Antibody variants against an ABM domain-containing protein

A phenylalanine on a helix is the landmark of this site on the target, an ABM domain-containing protein. The site also includes several arginines, a neighboring tryptophan and proline, and a stretch of strand.

Target sequence: MLLIIGTIRLPPDRLDEARPVMERMVRASRAEDGCLEYSYAQDVLDPGLIRITEVWRARPALDAHFRSPHLADWRASWPGLGIGERNLVLYEAGEAMPT

The binder is an antibody Fv with heavy and light variable domains, starting from: VH: EVQLVESGGGLVQPGGSLRLSCAASGFTLSHFDMNWVRQAPGKGLEWVGEITAKFYDYTTHYAESVKGRFTISRDDSKNSLYLQMNSLKTEDTAVYYCARLPSDILVMVGPNGNKSPWGQGTTVTVSS VL: DIVMTQTPLSLSVTPGQPASISCKSSQSLESPLYTAAINWVLQKPGQSPQRLIYEGYQRSSGVPDRFSGSGSGTDFTLKISRVEAEDVGVYYCMQFLKDTTFGQGTKLEIK

Co-folded model of the target and the binder:
């Protein structure tokens, strides 16, 4: 499995404007073949910090995601919304184990 | 602290060979694409080539000016990057930097993944 | 290869005044993975290059907000709203859409 964990920064007063754009991105990504998790969450201590969690089955699914039209549309919206400071980490992970 | 330290520069005659080393610390080298960039005396920056991360199978790409003469390699167990320079020409005279530059790849690694470190450079002089 | 053309190549500025550096690429630098596949790098006298602006508009950590990047497609601009003495050096644009190429550099000096 491949995990992507990290953050982006969004001006807190632009969140309502950004929400429908983020919703479209999340819904489209969750519909992709091989997407096991795709989530954006606001940090409770930092209202400008959006935490991102993605889980992908394998490399071909992630490569297809990187070429998707909805990713391109999402990234094109960033300057107008004041989104930046992308800090994402890719991890190679073994089989998921219940706790 | 993220650091890159180049070594192995020196004076070489035209047609000679030299091997540069770059020691990385504060990050795991295998997670990143790595680059060599050079700067001739009084000139601007010129990209030399890259070697991709382990995730992208360590592929290499070179500027046309050095293709076939220079070889980039890495030893991830030593956290080190190398540049083998063969058939050196006087126009290869430059300060050589190793650098972590972005590629056309979305996903970056770690809290230090947003950094773009450069070494301090090592000087190569190709002269009769 | 993607050619990066900087103007001006040299700039002399009175402290406190604005400065603007243009960079034009031979091809669009728009990328599905980035807003724009362009960075700005500063090389201060006697130092190694350091990244200033990444992905067209984002400031690197520790870069003052008087620096800003803008542009799209093939036309990009670095602006300094108020030049300070510590800003002297050579500014390069660089593309990373296909391999890497640098502009020729713009030398910024204080009048």
């Amino acid at each position: 499995m491949l995990l992507i964990i990290g953050t982006i920064r969004l001006p807190p007063d632009r969140l309502d404007e950004a929400r429908p754009v983020m919703e479209r991105m999340v819904r489209a990504s969750r519909a992709e073949d091989g997407c096991l998790e795709y989530s954006y969450a606001q940090d409770v201590l930092d209202p400008g910090l959006i935490r991102i969690t993605e889980v992908w089955r394998a490399r071909p699914a992630l490569d297809a995601h990187f070429r998707s039209p909805h990713l391109a549309d999402w990234r094109a919206s960033w300057p107008g919304l004041g989104i930046g400071e992308r800090n994402l980490v890719l991890y190679e992970a073994g089989e998921a184990m219940p706790t | 602290e993220v650091q890159l330290v180049e070594s192995g520069g020196g004076l070489v005659q035209p047609g000679g060979s030299l091997r540069l080393s770059c020691a990385a610390s504060g990050f795991t080298l295998s997670h990143f694409d790595m680059n060599w960039v050079r700067q001739a005396p009084g000139k601007g920056l010129e990209w030399v080539g890259e070697i991709t991360a382990k995730f992208y199978d360590y592929t290499t790409h070179y500027a046309e000016s050095v293709k076939g003469r220079f070889t980039i390699s890495r030893d991830d167990s030593k956290n080190s990057l190398y540049l083998q320079m063969n058939s050196l020409k006087t126009e290869d005279t430059a300060v050589y930097y190793c650098a972590r530059l972005p590629s056309d790849i979305l996903v970056m690694v770690g809290p230090n993944g947003n950094k773009s470190p450069w070494g301090q450079g090592t000087t190569v002089t190709v002269s009769s | 290869d993607i050619v990066m053309t900087q103007t001006p190549l040299s700039l002399s500025v009175t402290p406190g005044q604005p400065a603007s550096i243009s960079c034009k690429s031979s091809q669009s630098l728009e990328s599905p993975l980035y807003t724009a596949a362009i960075n700005w790098v500063l090389q201060k006298p006697g130092q190694s290059p350091q990244r200033l602006i990444y992905e067209g508009y984002q400031r690197s950590s520790g870069v003052p907000d008087r620096f800003s990047g803008s542009g799209s497609g093939t036309d990009f601009t670095l602006k300094i709203s108020r030049v300070e003495a510590e800003d002297v050096g050579v500014y390069y644009c660089m593309q990373f859409l296909k391999d890497t190429t640098f502009g020729q550099g713009t030398k910024l000096e204080i009048k």

The structures and binding outcomes described here come from a model's predictions, and none is measured. Residues are numbered sequentially along each chain, without an antibody numbering scheme. Binder residues are marked heavy or light. Each step is compared with the baseline, the best design so far, which at first is the starting design.

Step 1. What does heavy Y56W do in CDR-H2? Result: The design ranks about the same, and the baseline stays. Heavy Tyr56 only grazes target Arg59 and Phe66, whereas the larger tryptophan ring rests against both. The added contact brings no clear predicted gain.

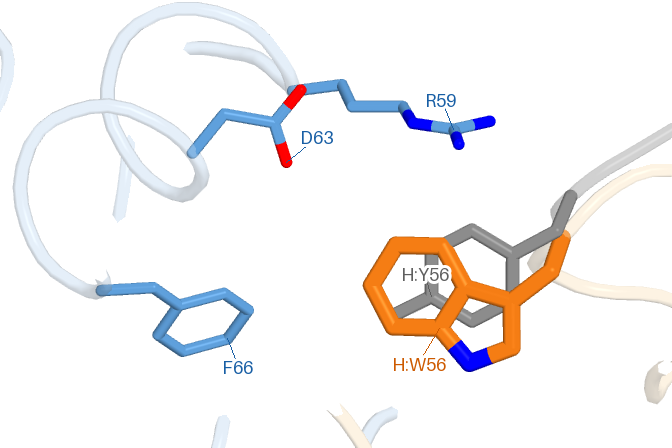
Heavy Y56W is shown near target Arg59, Asp63 and Phe66, with the old side chain gray, the new one orange and target residues blue. The close-ups each come from a single predicted structure, whose polar contacts are dashed; a bond that most other predictions lack is treated as absent in the text.

Step 2. How does light T35I fare in CDR-L1? Result: Predicted binding is weaker, so the mutation is dropped. Light Thr35 hydrogen-bonds to the backbone of target Arg75 and lies against target Pro79. The model cannot place the isoleucine variant reliably. Isoleucine lacks the hydroxyl and is larger, and its extra bulk may fit poorly beside this helix.

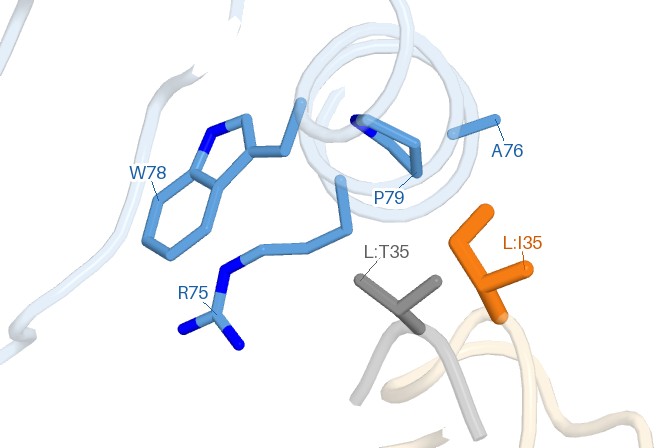
Light T35I is shown with target Arg75, Ala76, Trp78 and Pro79.

Step 3. What follows from heavy M108I in CDR-H3? Result: The modelled interaction is essentially unchanged, and methionine stays. Heavy Met108 makes a backbone-to-backbone hydrogen bond with target Val89, while isoleucine instead leans on target Leu90. Elsewhere, the salt bridge from heavy Asp57 to target Arg59 disappears. The gains and losses may roughly cancel.

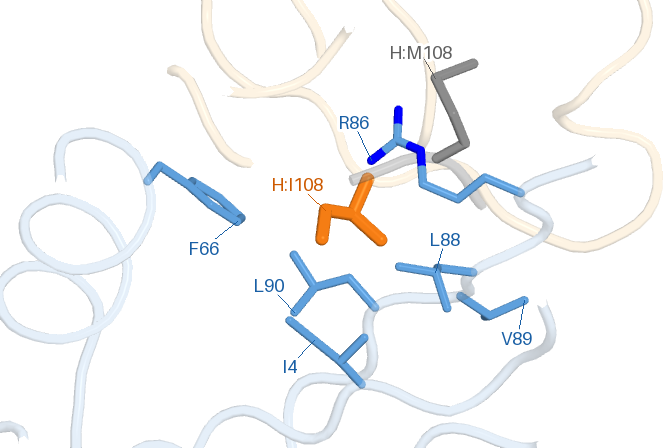
Heavy M108I appears among target residues including Phe66, Leu88, Val89 and Leu90.

Step 4. What happens with heavy D57I in CDR-H2? Result: It ranks lower and is set aside. Heavy Asp57 pairs with the positive charge of target Arg59, which isoleucine cannot do, and the variant's pose is uncertain. Since the same bridge vanishes in step 3 without a net penalty, part of the cost may come from putting a nonpolar group in a polar spot.

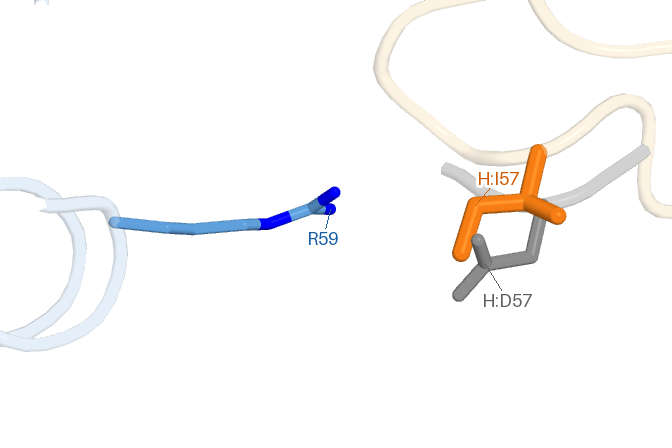
Heavy D57I is drawn beside target Arg59.

Step 5. How does the model judge light Y57V in CDR-L2? Result: Predicted binding is much weaker, and tyrosine is retained. Light Tyr57 sits against target Pro79 and hydrogen-bonds to the backbone of target Ile83. No dependable pose emerges with valine, which is probably too short to span these residues and has no polar group on its side chain.

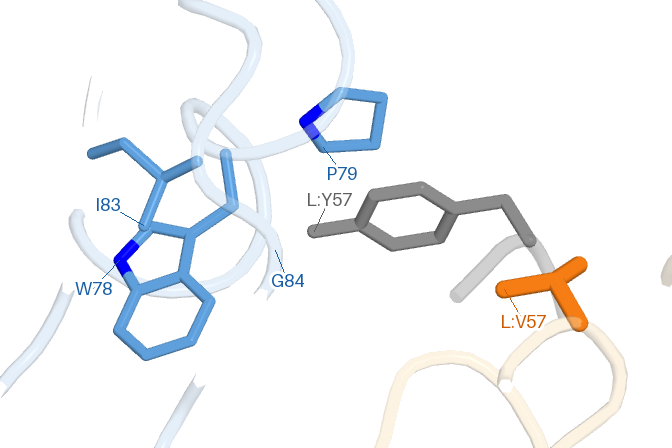
Light Y57V is shown with target Trp78, Pro79, Ile83 and Gly84.

Step 6. What is the effect of heavy F55T in CDR-H2? Result: The mutation is computed to be strongly unfavorable and is left out. Heavy Phe55 nestles among target Leu2, Arg59 and Leu90, with a backbone hydrogen bond to that arginine. The threonine variant has no reliable placement. A small polar side chain presumably cannot cover the surface that the ring does.

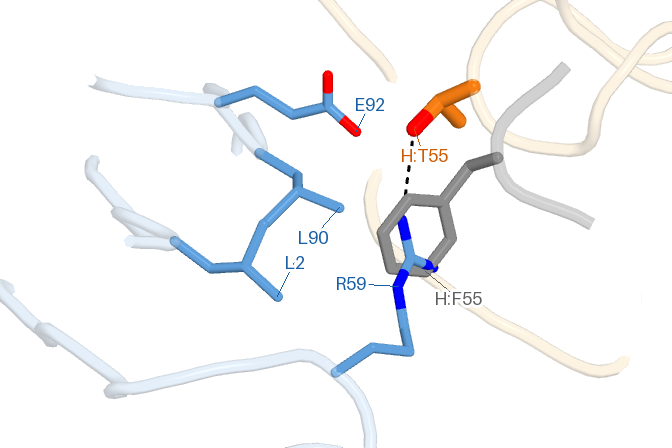
Heavy F55T appears with target Leu2, Arg59, Leu90 and Glu92.

Step 7. Where does heavy P111I in CDR-H3 rank? Result: It ranks far lower, so proline stays. Heavy Pro111 merely brushes target Asn87, and the isoleucine variant's pose is unresolved. So little contact does not explain so large a loss. Proline restricts the backbone and may hold this loop in a useful shape.

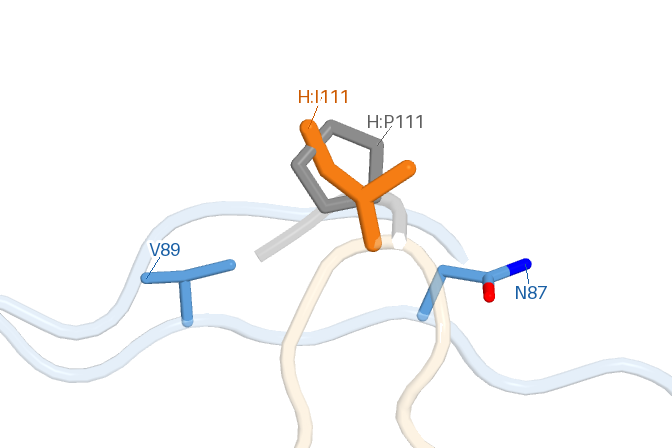
Heavy P111I is drawn near target Asn87 and Val89.

Step 8. What comes of light P32I in CDR-L1? Result: By the model, this variant is less likely to bind, and the baseline holds. Light Pro32 skims target Phe66, Leu71, Ala72 and Arg75, while isoleucine yields no trustworthy pose. The compact, rigid proline ring may let the loop approach this helical surface more easily.

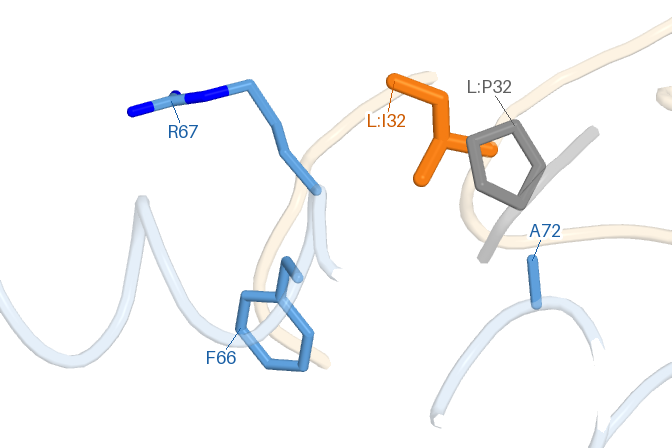
Light P32I is shown with target Phe66, Arg67 and Ala72.

Step 9. What does light Q58L do in CDR-L2? Result: The modelled interaction gets stronger, and this becomes the baseline. Light Gln58 lies on target Gly84 and hydrogen-bonds to the backbone of target Glu85. Leucine keeps only the glycine contact. Elsewhere, heavy Ile105 settles against target Phe66, and heavy Asp57 loses its bridge to target Arg59. A nonpolar side chain may suit the strand surface that glycine leaves exposed, though the distant shifts could also contribute.

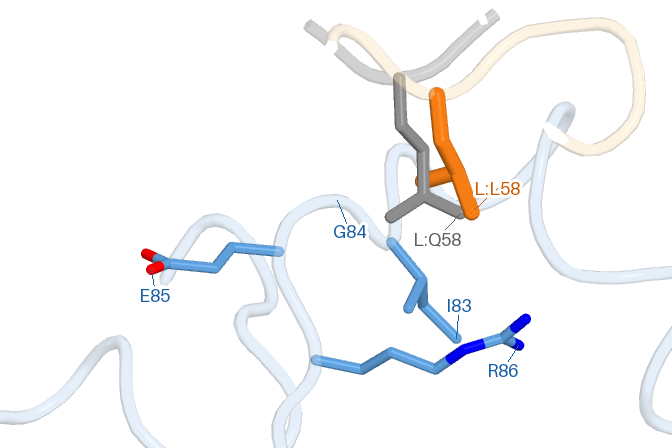
Light Q58L appears with target Ile83, Gly84, Glu85 and Arg86.

Step 10. How does the framework mutation light Y54K fare? Result: Predicted binding is stronger, and the baseline now carries light Y54K/Q58L. Light Tyr54 hardly reaches target Arg86, whereas lysine forms a salt bridge with target Glu85. Light Pro32 gains packing against target Phe66, as does light Leu58 against target Glu85, while light Tyr57 loses it with target Trp78. The new charge pair is the likeliest source of the gain.

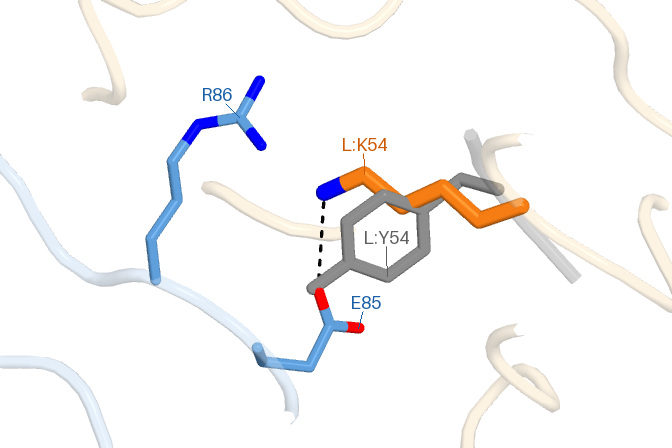
Light Y54K is drawn with target Glu85 and Arg86.

Step 11. What happens with heavy Y56T? Result: It is computed to be unfavorable and is not kept. Both heavy Tyr56 and its threonine replacement make only glancing contact with target Arg59, so the contacts leave the loss unexplained. Given that tryptophan is tolerated in step 1, an aromatic ring here may help support the loop.

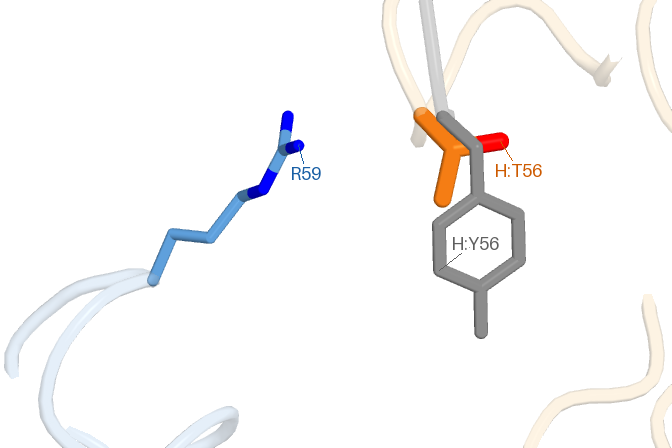
Heavy Y56T is shown beside target Arg59.

Step 12. What follows from light T35Q? Result: The modelled interaction gets much weaker, and the baseline is unchanged. Glutamine still meets target Pro79 but lacks threonine's hydrogen bond to the backbone of target Arg75. Heavy Met108 gains contact with target Leu88, yet light Pro32 loses its packing against target Phe66, Leu71 and Ala72. As with isoleucine, the larger side chain may keep CDR-L1 from seating well.

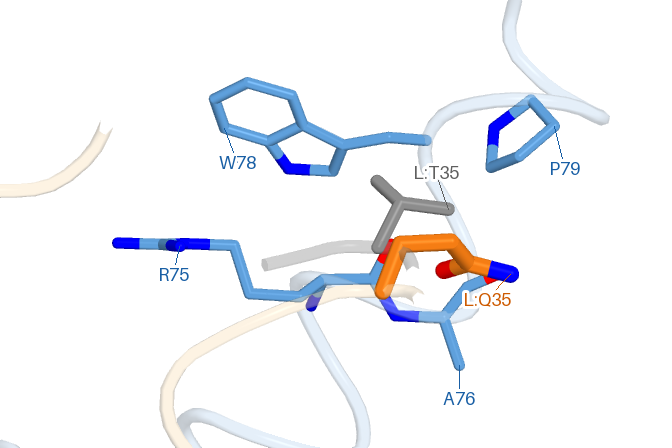
Light T35Q appears with target Arg75, Ala76, Trp78 and Pro79.

Step 13. How does the model judge light P32V? Result: It ranks far lower and is discarded. In this baseline, light Pro32 fits against target Phe66, Arg67, Leu71 and Ala72, and valine keeps all but Leu71. That difference seems small for the size of the drop. With isoleucine also ranking lower, proline's constraint on the backbone is a plausible explanation.

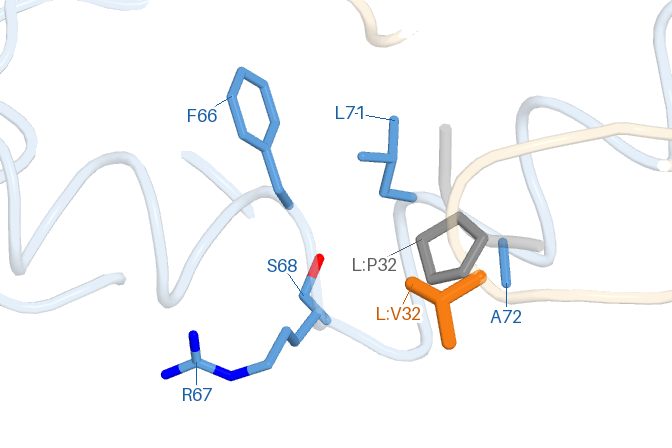
Light P32V is drawn with target Phe66, Arg67, Ser68, Leu71 and Ala72.

Step 14. What is the effect of light T35V? Result: The design ranks higher, making light T35V/Y54K/Q58L the baseline. Valine gives up threonine's hydrogen bond to target Arg75 but presses against target Trp78 as well as Pro79. Light Pro32 also gains a backbone hydrogen bond to that arginine. Valine is nearly threonine's size, so it probably adds nonpolar contact without the crowding that isoleucine or glutamine may cause, although isoleucine is tested only on an earlier baseline.

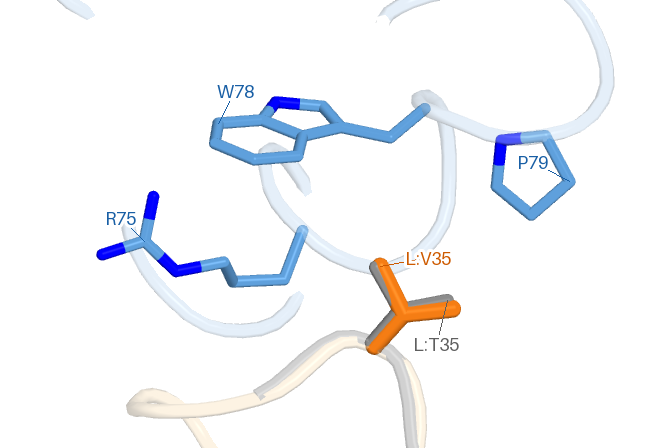
Light T35V is shown with target Arg75, Trp78 and Pro79.

Step 15. What comes of light S60D in CDR-L2? Result: Predicted binding is about level, and serine stays. Neither light Ser60 nor the aspartate makes lasting contact with the target, which may be why the added charge matters little. A hydrogen bond appears between heavy Asn114 and target Glu85, without a clear change in rank.

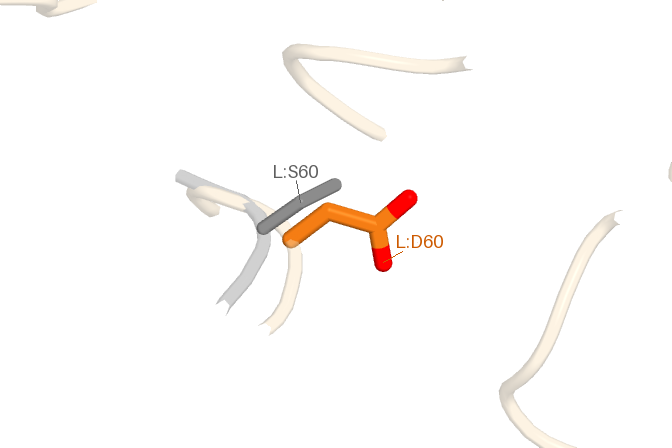
Light S60D is shown with no target residue close enough to be drawn.

Step 16. Where does heavy F55D rank? Result: It ranks far lower, so phenylalanine remains. Here heavy Phe55 lies against target Arg59 and Leu90 and makes a backbone hydrogen bond to the arginine. Aspartate holds no stable target contact, despite the positive charge nearby. Together with the threonine variant, this suggests that the position needs a large nonpolar surface.

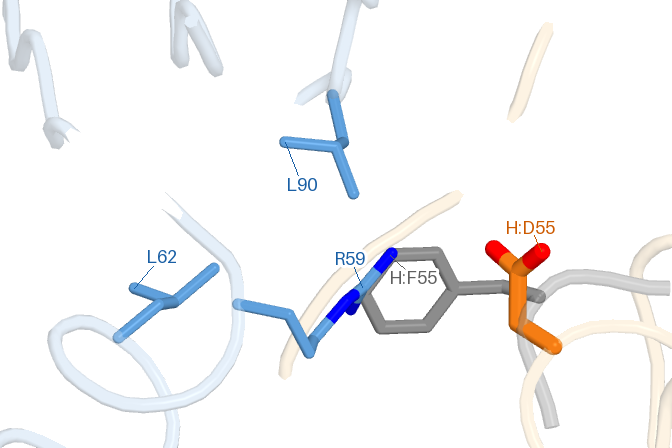
Heavy F55D appears with target Arg59, Leu62 and Leu90.

Step 17. What does light Y34M do in CDR-L1? Result: The variant is much less likely to bind, by the model, and is dropped. Light Tyr34 grazes target Arg75 and Arg86, and methionine grazes these and Trp78. Heavy Leu106 gains contact with target Leu90, and light Ser31 gains a backbone hydrogen bond to target Arg75. However, light Pro32 no longer rests on target Arg67, Leu71 and Ala72, suggesting that the tyrosine braces the loop.

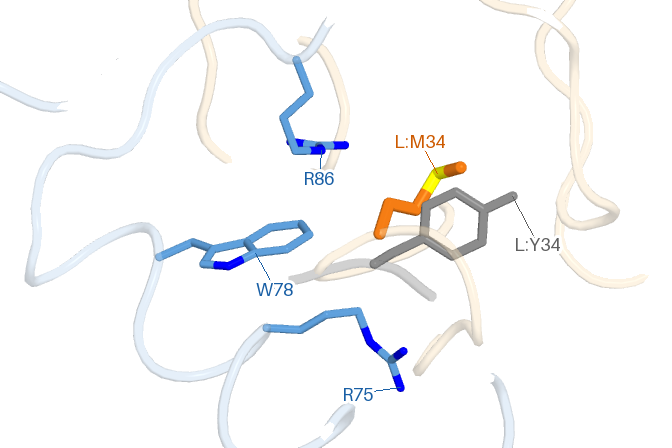
Light Y34M is drawn with target Arg75, Trp78 and Arg86.

Step 18. How does light Y57R fare? Result: Predicted binding is much weaker, and the baseline stands. Light Tyr57 contacts target Pro79 and hydrogen-bonds to the backbone of target Ile83, while the arginine variant cannot be placed with confidence. Arginine is long and can donate hydrogen bonds, but like valine it lacks the aromatic ring that seems to suit this spot.

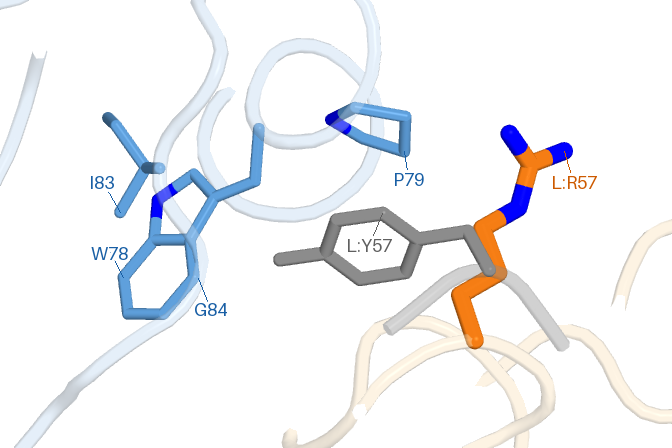
Light Y57R is shown with target Trp78, Pro79, Ile83 and Gly84.

The best design overall carries light T35V/Y54K/Q58L with an unchanged heavy chain. It ranks far higher than the start, and its interface is predicted with confidence.

Final sequence: VH: EVQLVESGGGLVQPGGSLRLSCAASGFTLSHFDMNWVRQAPGKGLEWVGEITAKFYDYTTHYAESVKGRFTISRDDSKNSLYLQMNSLKTEDTAVYYCARLPSDILVMVGPNGNKSPWGQGTTVTVSS VL: DIVMTQTPLSLSVTPGQPASISCKSSQSLESPLYVAAINWVLQKPGQSPQRLIKEGYLRSSGVPDRFSGSGSGTDFTLKISRVEAEDVGVYYCMQFLKDTTFGQGTKLEIK

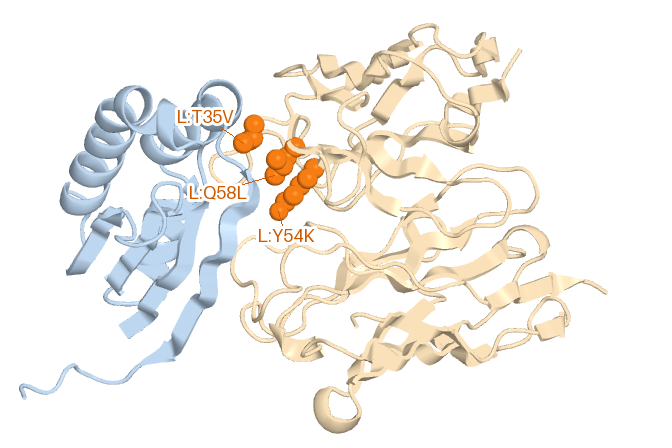
The whole final complex is shown with the target pale blue, the binder pale orange and the side chains that differ from the start as orange spheres.

What does this target want from a binder? Along the target's helices, the predictions favor closely fitted nonpolar side chains. These are a large ring at heavy 55 against target Arg59 and the nearby strand's Leu90, a proline at light 32 against target Phe66 and its neighbors, and a small valine at light 35 against target Trp78 and Pro79. Heavy Leu106 and light Leu33 also cover target Phe66, though neither is varied.

Along the target's strand and the turn into it, the predictions favor tyrosine at light 57, linking target Pro79 and Ile83, leucine at light 58 over target Gly84, and lysine at light 54 opposite target Glu85. Light Glu55, also unvaried, pairs with target Arg86. Heavy Val107 and Met108 lie along the same strand, the latter bonding backbone to backbone with target Leu88.

The predictions disfavor small polar residues at heavy 55, isoleucine at heavy 57, and side chains larger than valine at light 35. They also argue against removing the aromatic rings at heavy 56, light 34 and light 57, or the prolines at heavy 111 and light 32. Several of these have little contact with the target, but they may hold the loops in the shape that the modelled interface needs.